Engineer: The target is small ribosomal subunit protein bS6 from Erythrobacteraceae: MALYEHVFLARQDLSQAQVDALAAAATEIVEANAGKVTKTETWGLKSLAYKIDRNRKAHFVMLNIEGPGSLVAELERQNRINEDIIRWLTIAVDEEEEGPSVMMRKNDRDRKRRSDREERN

The starting design is a 66-residue minibinder: ESIDEIIEKMIKELKELIDTEGDPENKRMAYFLYRAAIEYLKGKIPKDFDVDNLIFLFKIFISILR

Folding the sequences together gives this model.
């Protein structure tokens, strides 16, 4: 079992309900493949720097996933054939939920290089 | 210019963005791409398609920031 972050981009002309359905379908795929979605974030419709398949915007969705590596292969296979999903990327992560300390820290408190999250000397 | 060299350049830019970017969503995306690029160089990228997506998303992300 391993932890993953999966980001996918959906066509700009989808409704929020359709984007939510894509996230739910991805969750069903994960669960059917012995996995679990531990967090879902819908980042909303964002402008793209250039067109992707005639889209100037895309809905960004991020899933935190726990499961076997074969789950990722199936999820990406389904994304490849889904005409509503235009791009995706999955990475393995070391720990769920805590995220990188850089992202979890408040910017106004970030005055020192790392103190506890990197390898100790 | 090889793909590995492109990824190495991406890592340098992403590391700086992680350290300097103030917007939490931008930091999260920068960190996501940074870890993906590191995993590619470690040889852990699962297939050719993923590296093309990695480079593509990086280019979009940088363009959004600028």
């Amino acid at each position: 079992m391993a932890l993953y972050e999966h980001v996918f981009l959906a066509r700009q002309d989808l409704s929020q309900a359709q984007v939510d359905a894509l996230a739910a379908a991805a969750t069903e795929i994960v669960e059917a493949n012995a996995g679990k979605v531990t967090k879902t974030e819908t980042w909303g419709l964002k402008s793209l720097a250039y067109k992707i398949d005639r889209n100037r915007k895309a809905h960004f969705v991020m899933l935190n996933i726990e499961g076997p590596g074969s789950l990722v292969a199936e999820l990406e296979r389904q994304n490849r054939i889904n005409e509503d999903i235009i791009r995706w990327l999955t990475i393995a992560v070391d720990e769920e939920e805590e995220g990188p300390s850089v992202m979890m820290r408040k910017n106004d408190r970030d005055r020192k290089r790392r103190s506890d999250r990197e390898e100790r000397n | 210019e090889s793909i590995d060299e492109i990824i190495e350049k991406m890592i340098k830019e992403l590391k700086e963005l992680i350290d300097t970017e103030g917007d939490p969503e931008n930091k999260r995306m920068a960190y996501f791409l940074y870890r993906a690029a590191i995993e590619y160089l470690k040889g852990k990228i699962p297939k050719d398609f993923d590296v093309d997506n990695l480079i593509f998303l990086f280019k979009i992300f940088i363009s959004i920031l600028r």

How does it sit on the target?

Analyst: It leans on its second and third helices. In the second, Met29 rests against target Trp43 and Phe60, while Phe32 covers target Glu5, Val7, Leu89 and Ile91. Binder Arg28 and Arg35 form salt bridges with target Glu41 and Asp94. In the third, Leu54, Phe56, Leu57 and Ile60 meet a largely hydrophobic surface including target Leu9, Leu48, Ile52 and Leu89. All structures and outcomes here are predictions rather than measurements, so real binding may differ.

Engineer: What does mutating binder Glu25 to Thr do?

Analyst: It ranks better and becomes the current lead. The glutamate, in the second helix, has no stable partner, whereas threonine touches target Trp43 and hydrogen bonds to target Lys46. Its methyl and hydroxyl plausibly suit that mixed surface. The binder also shifts, adding hydrogen bonds from Asn26 to target Lys46 and between the backbones of Ile60 and target Ala49, while Arg28 leaves target Met62.

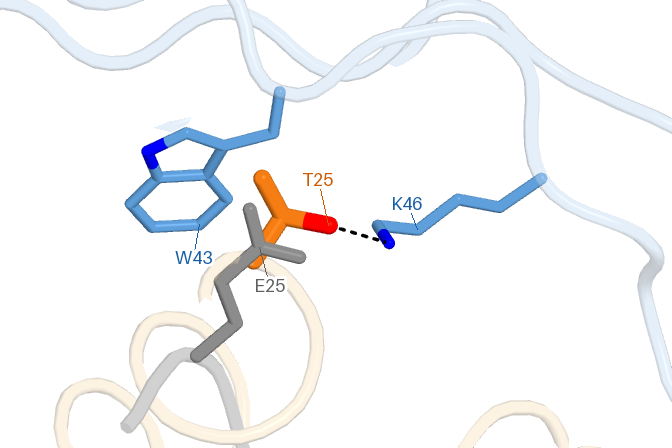
Glu25 to Thr, with the old side chain gray, the new one orange, and target Trp43 and Lys46 blue. Only one of the repeated predictions is pictured each time, with dashes for its possible hydrogen bonds; only those that persist from model to model count as bonds in the text.

Engineer: And Asp19 to Glu with Ala36 to Pro?

Analyst: That variant ranks far worse, with no reliable placement on the target. Asp19, in the first helix, makes no lasting contact, and Ala36 only grazes target Leu89 and Ile91. Proline may disrupt the second helix, though the two mutations are not separated.

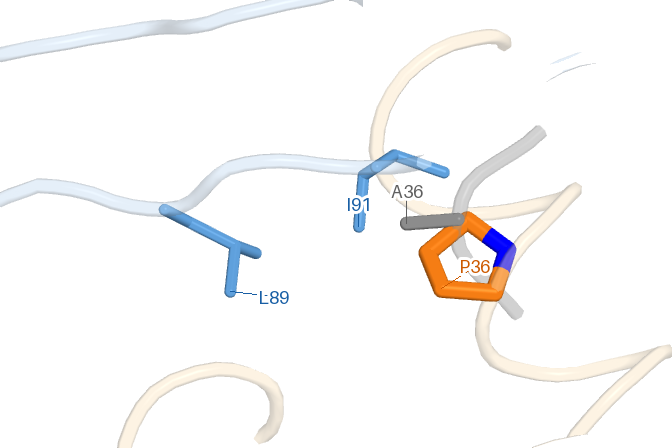
Ala36 to Pro, beside target Leu89 and Ile91.

Engineer: What about Lys15 to Met with Asn53 to His?

Analyst: The calculation strongly disfavors it, leaving the binding mode uncertain. Lys15 in the first helix has no regular partner, but Asn53 in the third hydrogen bonds to the backbone of target Trp88. A histidine ring might fit poorly there, although either mutation could be responsible.

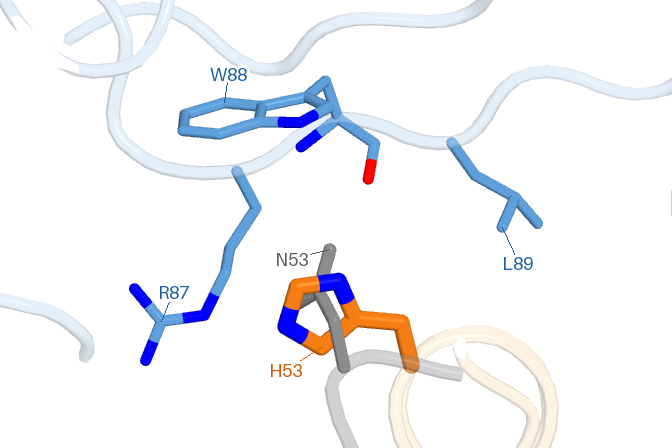
Asn53 to His, near target Arg87, Trp88 and Leu89.

Engineer: How does Arg28 to Asn with Lys44 to Tyr fare?

Analyst: Predicted affinity is far lower, and no convincing complex emerges. In the current lead, Arg28 lies against target Trp43 and pairs with target Glu41, while Lys44, in a binder loop, pairs with target Asp94. Removing both charges, along with arginine's reach, may cost too much.

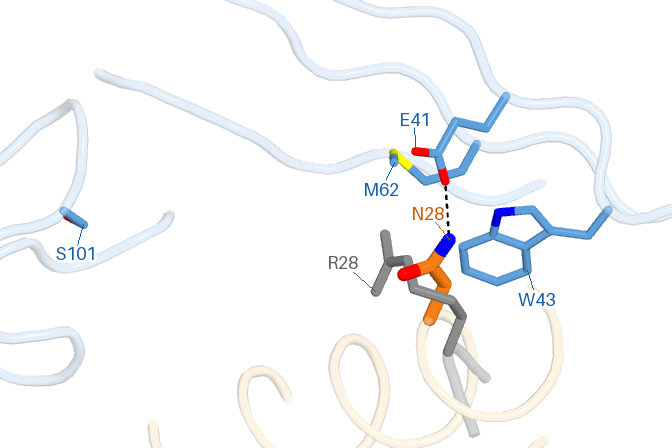
Arg28 to Asn, with target Glu41, Trp43 and Met62.

Engineer: And Tyr31 to Phe?

Analyst: It ranks about the same, so tyrosine stays. Without its hydroxyl, this second-helix ring contacts target Gly99 instead of Val102, apparently an even trade.

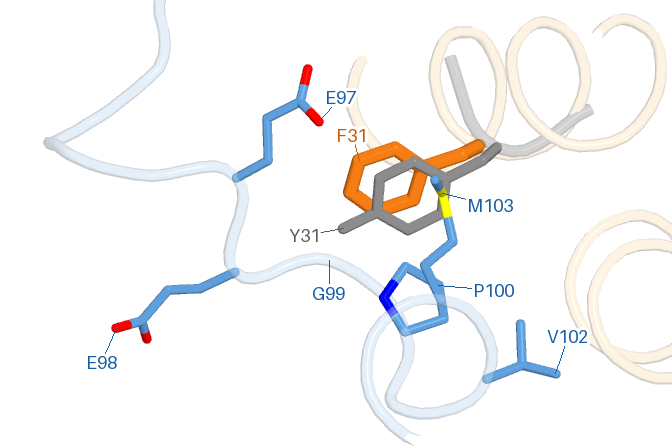
Tyr31 to Phe, alongside target Glu97, Glu98, Gly99 and Val102.

Engineer: What happens with Asn26 to Gly and Ile60 to Val?

Analyst: The pair is expected to hurt badly, and the binder cannot be placed with confidence. Glycine removes the side chain that bonds to target Lys46 and may loosen the second helix. Ile60 touches target Tyr50 and bonds to target Ala49, but that bond uses backbone atoms valine also has. Neither mutation can be singled out.

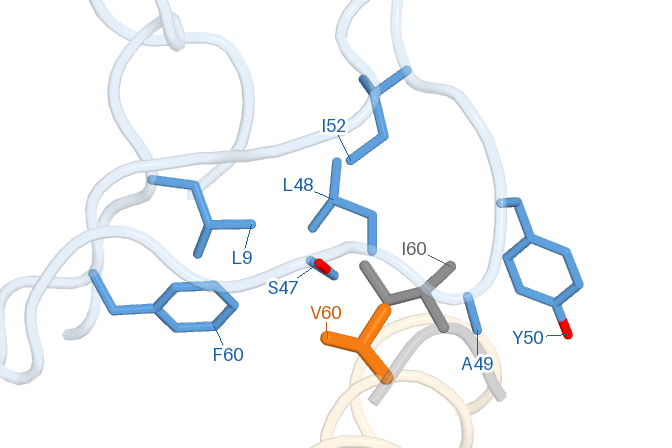
Ile60 to Val, among target Leu48, Ala49, Tyr50 and Ile52.

Engineer: What about Pro46 to Leu with Ile60 to Thr?

Analyst: Together they are predicted to improve binding, and both enter the current lead. The loop proline has no persistent contact, whereas leucine reaches target Tyr4, Thr90 and Ile91. Thr60 lies against target Leu48 instead of Tyr50 and still bonds to the backbone of target Ala49. The binder shifts: Phe56 gains target Leu48, Asn53 bonds to target Arg87, Asp48 nears the like-charged target Glu76, and Thr25 and Asn26 lose their bonds to target Lys46. The added hydrophobic contact may outweigh those costs, but the credit belongs to the pair.

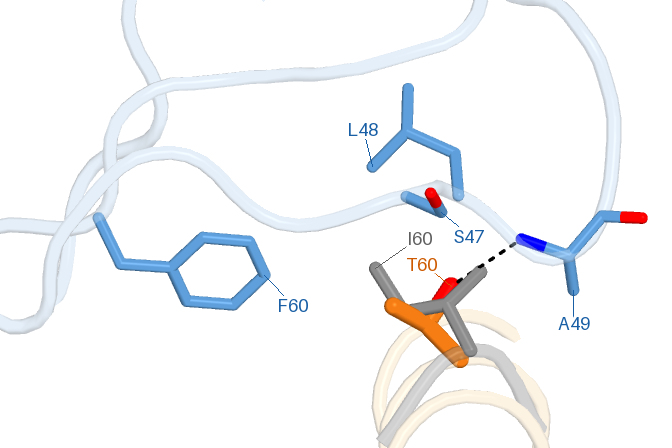
Ile60 to Thr near target Leu48 and Ala49, with the old binder laid onto the new pose.

Engineer: And Thr25 to Tyr with Arg28 to Leu?

Analyst: This ranks worse. Tyrosine touches target Trp43 as threonine does, but leucine only brushes target Lys39 and Glu41. It gives up arginine's salt bridge and contact with target Trp43 for little in return, which may explain the pair's decline.

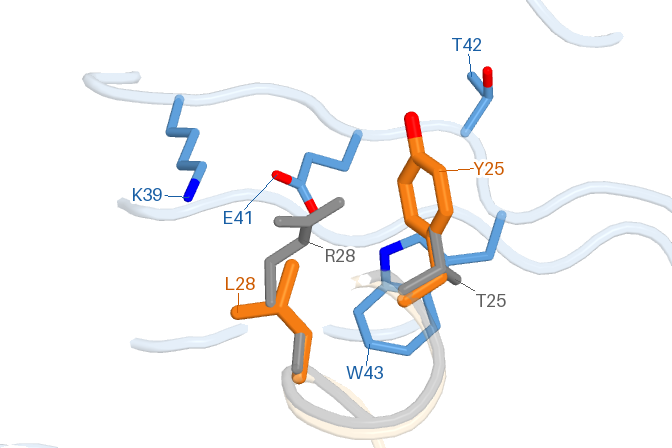
Arg28 to Leu and Thr25 to Tyr, with target Lys39, Glu41 and Trp43.

Engineer: How about Leu46 to His with Asn53 to Lys?

Analyst: They are predicted to impair binding severely. Histidine loses leucine's hold on target Tyr4, Thr90 and Ile91, perhaps because it is more polar. Lysine loses the hydrogen bonds to target Arg87 and Trp88 and lies against that arginine, positive beside positive. Both mutations could contribute.

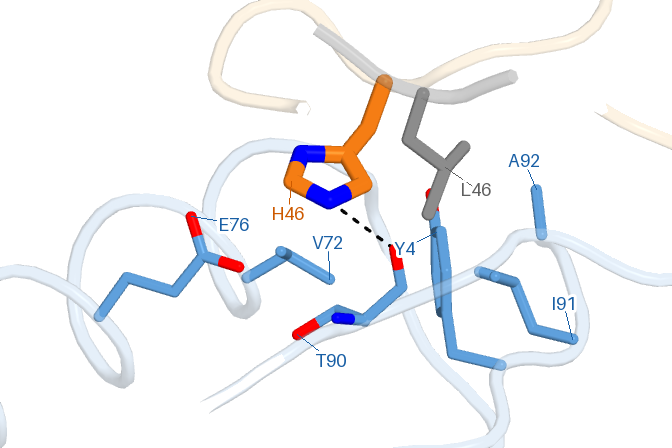
Leu46 to His, facing target Tyr4, Thr90 and Ile91.

Engineer: What do Glu39 to Asn and Arg66 to Gln do?

Analyst: The calculation favors this variant, making it the current lead. Glu39 in the second helix hardly meets target Ala92, while asparagine hydrogen bonds to its backbone. An amide can donate a hydrogen bond where a carboxylate cannot, a plausible reason. Binder position 66 has no settled contact either way, though its contribution cannot be excluded.

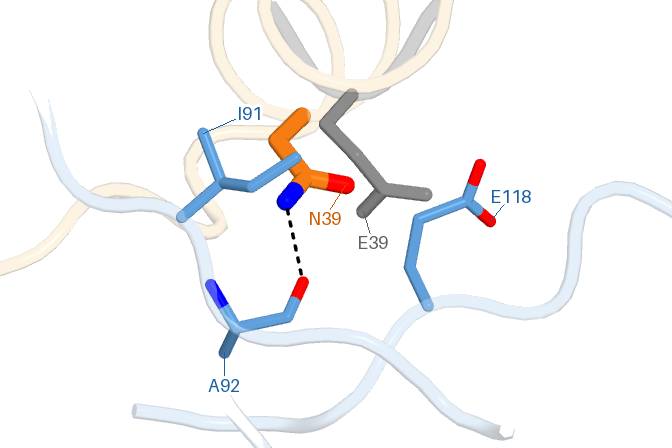
Glu39 to Asn, next to target Ile91 and Ala92.

Engineer: And Arg35 to Lys with Ser63 to Lys?

Analyst: Predicted affinity is higher, and both are carried forward. Lys35 preserves arginine's salt bridge to target Glu5 and contact with target Val93, but drops a bond to the backbone of target Glu95. In the third helix, Ser63 has no stable partner in the current lead, whereas lysine lies along target Ser47 and bonds to the backbone of target Leu48. That longer reach may account for the pair's gain.

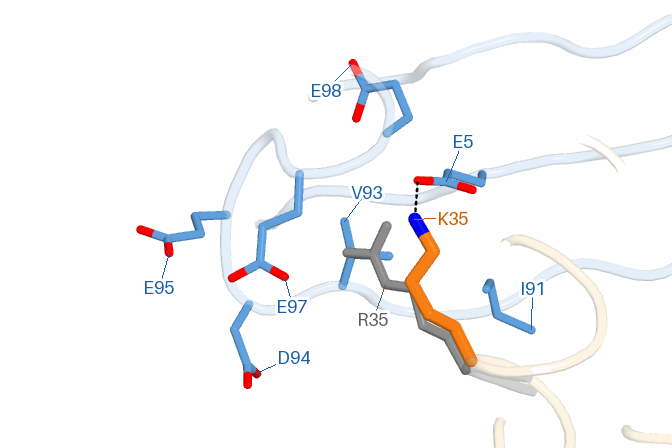
Arg35 to Lys, with target Glu5, Val93 and Glu95.

Engineer: What about Met29 to Trp with Ala36 to Lys?

Analyst: It ranks far worse, with no dependable bound arrangement. Flexible Met29 fits against target Trp43 and Phe60, where tryptophan may be too bulky. Lys36 would put a long, charged side chain where alanine just meets the hydrophobic target Leu89 and Ile91. Either could disrupt the fit.

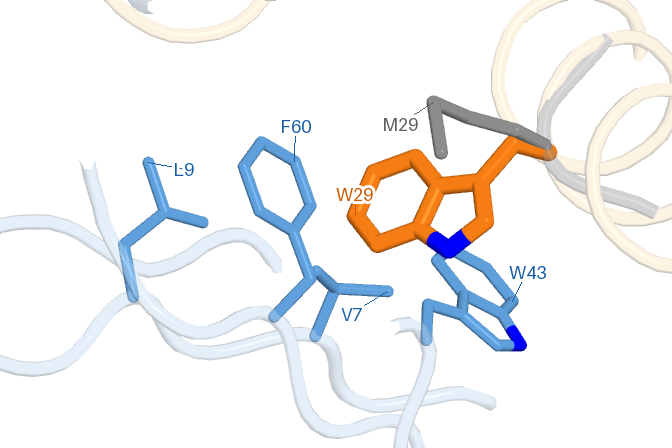
Met29 to Trp near target Trp43 and Phe60, with the variant laid onto the earlier design's pose.

Engineer: How does Lys44 to Arg compare?

Analyst: Predicted affinity is essentially unchanged, and lysine stays. Lys44 has no consistent contact in the current lead, and arginine only skims target Asp94 and Glu97, probably too lightly to matter.

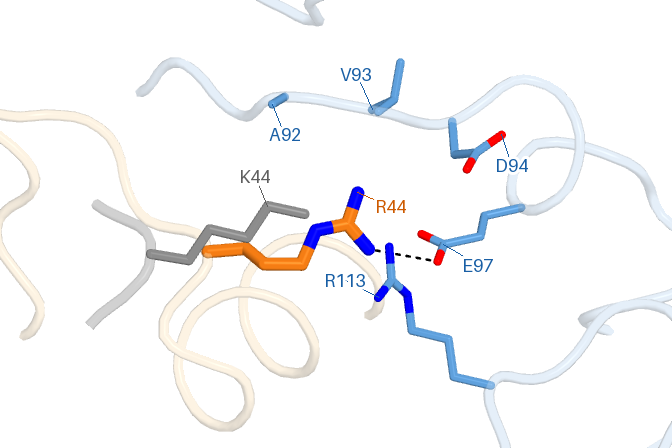
Lys44 to Arg, near target Asp94 and Glu97.

Engineer: And Asn39 to Leu?

Analyst: The calculation has no real preference, so the current lead stands. Leucine exchanges the backbone bond at target Ala92 for contact with target Ile91, suggesting that nonpolar packing can compensate here.

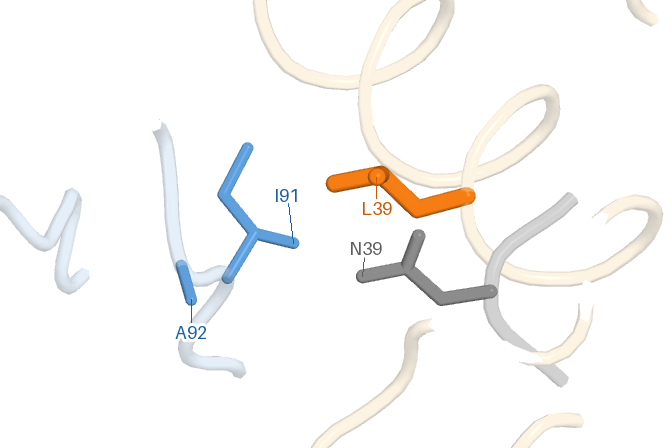
Asn39 to Leu, beside target Ile91 and Ala92.

Engineer: What happens with Arg28 to Phe and Asn53 to Ile?

Analyst: The variant ranks about level and is not kept. Phenylalanine gives up the salt bridge to target Glu41, but removes a like charge near target Lys39 and meets target Glu5, Trp43 and Met62. Isoleucine trades the bond to target Trp88 for contact with target Arg87 and Leu89, and binder Lys35 gains target Ile91. New packing seems to offset the lost polar contacts.

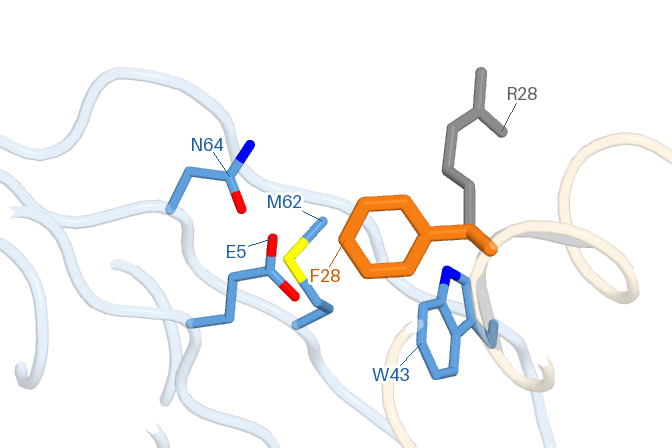
Arg28 to Phe near target Glu5, Trp43 and Met62, with the old binder laid onto the new pose.

Engineer: What about Asn39 to Gln?

Analyst: It is expected neither to help nor to hurt, so asparagine remains. The longer amide also bonds to the backbone of target Ala92, and an added contact between binder Lys35 and target Ile91 brings no evident benefit.

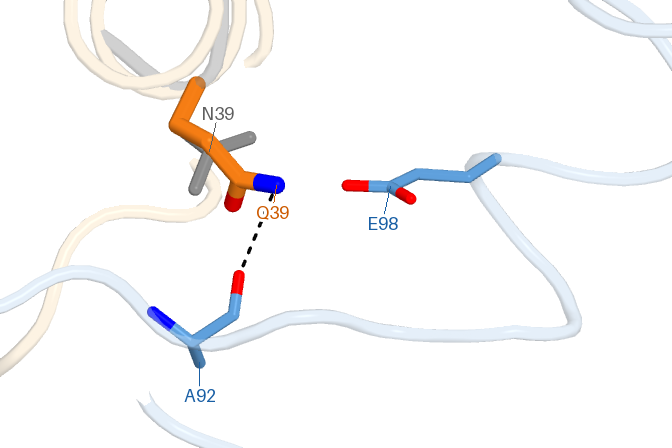
Asn39 to Gln near target Ala92 and Glu98, with the old binder laid onto the new pose.

Engineer: Which design ranks best overall?

Analyst: The one carrying Glu25 to Thr, Arg35 to Lys, Glu39 to Asn, Pro46 to Leu, Ile60 to Thr, Ser63 to Lys and Arg66 to Gln. It ranks far better than the start, and its interface is predicted with confidence: ESIDEIIEKMIKELKELIDTEGDPTNKRMAYFLYKAAINYLKGKILKDFDVDNLIFLFKTFIKILQ

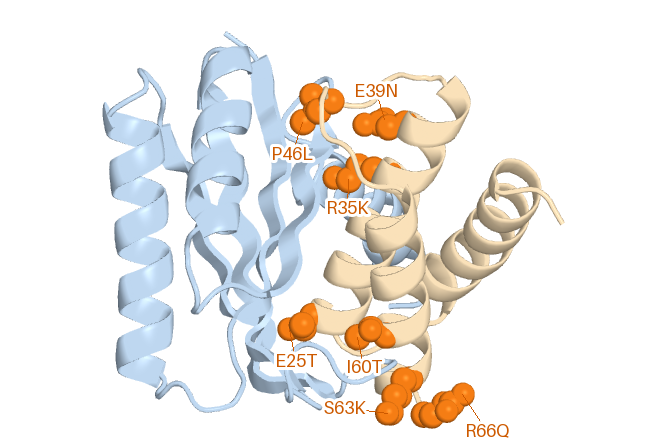
The whole final complex, with the target pale blue, the binder pale orange, and side chains that differ from the start as orange spheres.

Engineer: So what does this target want from a binder?

Analyst: The predictions favor a hydrophobic center on the target's strands: binder Met29 on target Trp43 and Phe60, binder Phe32, Phe49, Leu54 and Leu57 around target Leu89, and binder Leu46 on target Tyr4, Thr90 and Ile91. Along the target loop containing Leu48 and Ala49, they favor binder Phe56 for packing, with Thr60 and Lys63 bonding to the backbone.

Around that center, they favor small Thr25 by target Trp43, a positive residue at binder position 35 by target Glu5, and an amide or leucine at binder position 39. Binder Arg28 and Asn53 supply polar contacts, though phenylalanine and isoleucine together do about as well.

The disfavored variants all carry paired mutations, so the cautions are inferences. They point away from proline or glycine within the second helix, extra bulk at binder position 29, charge at 36, histidine at 46, histidine or lysine at 53, and giving up contacts without replacing them.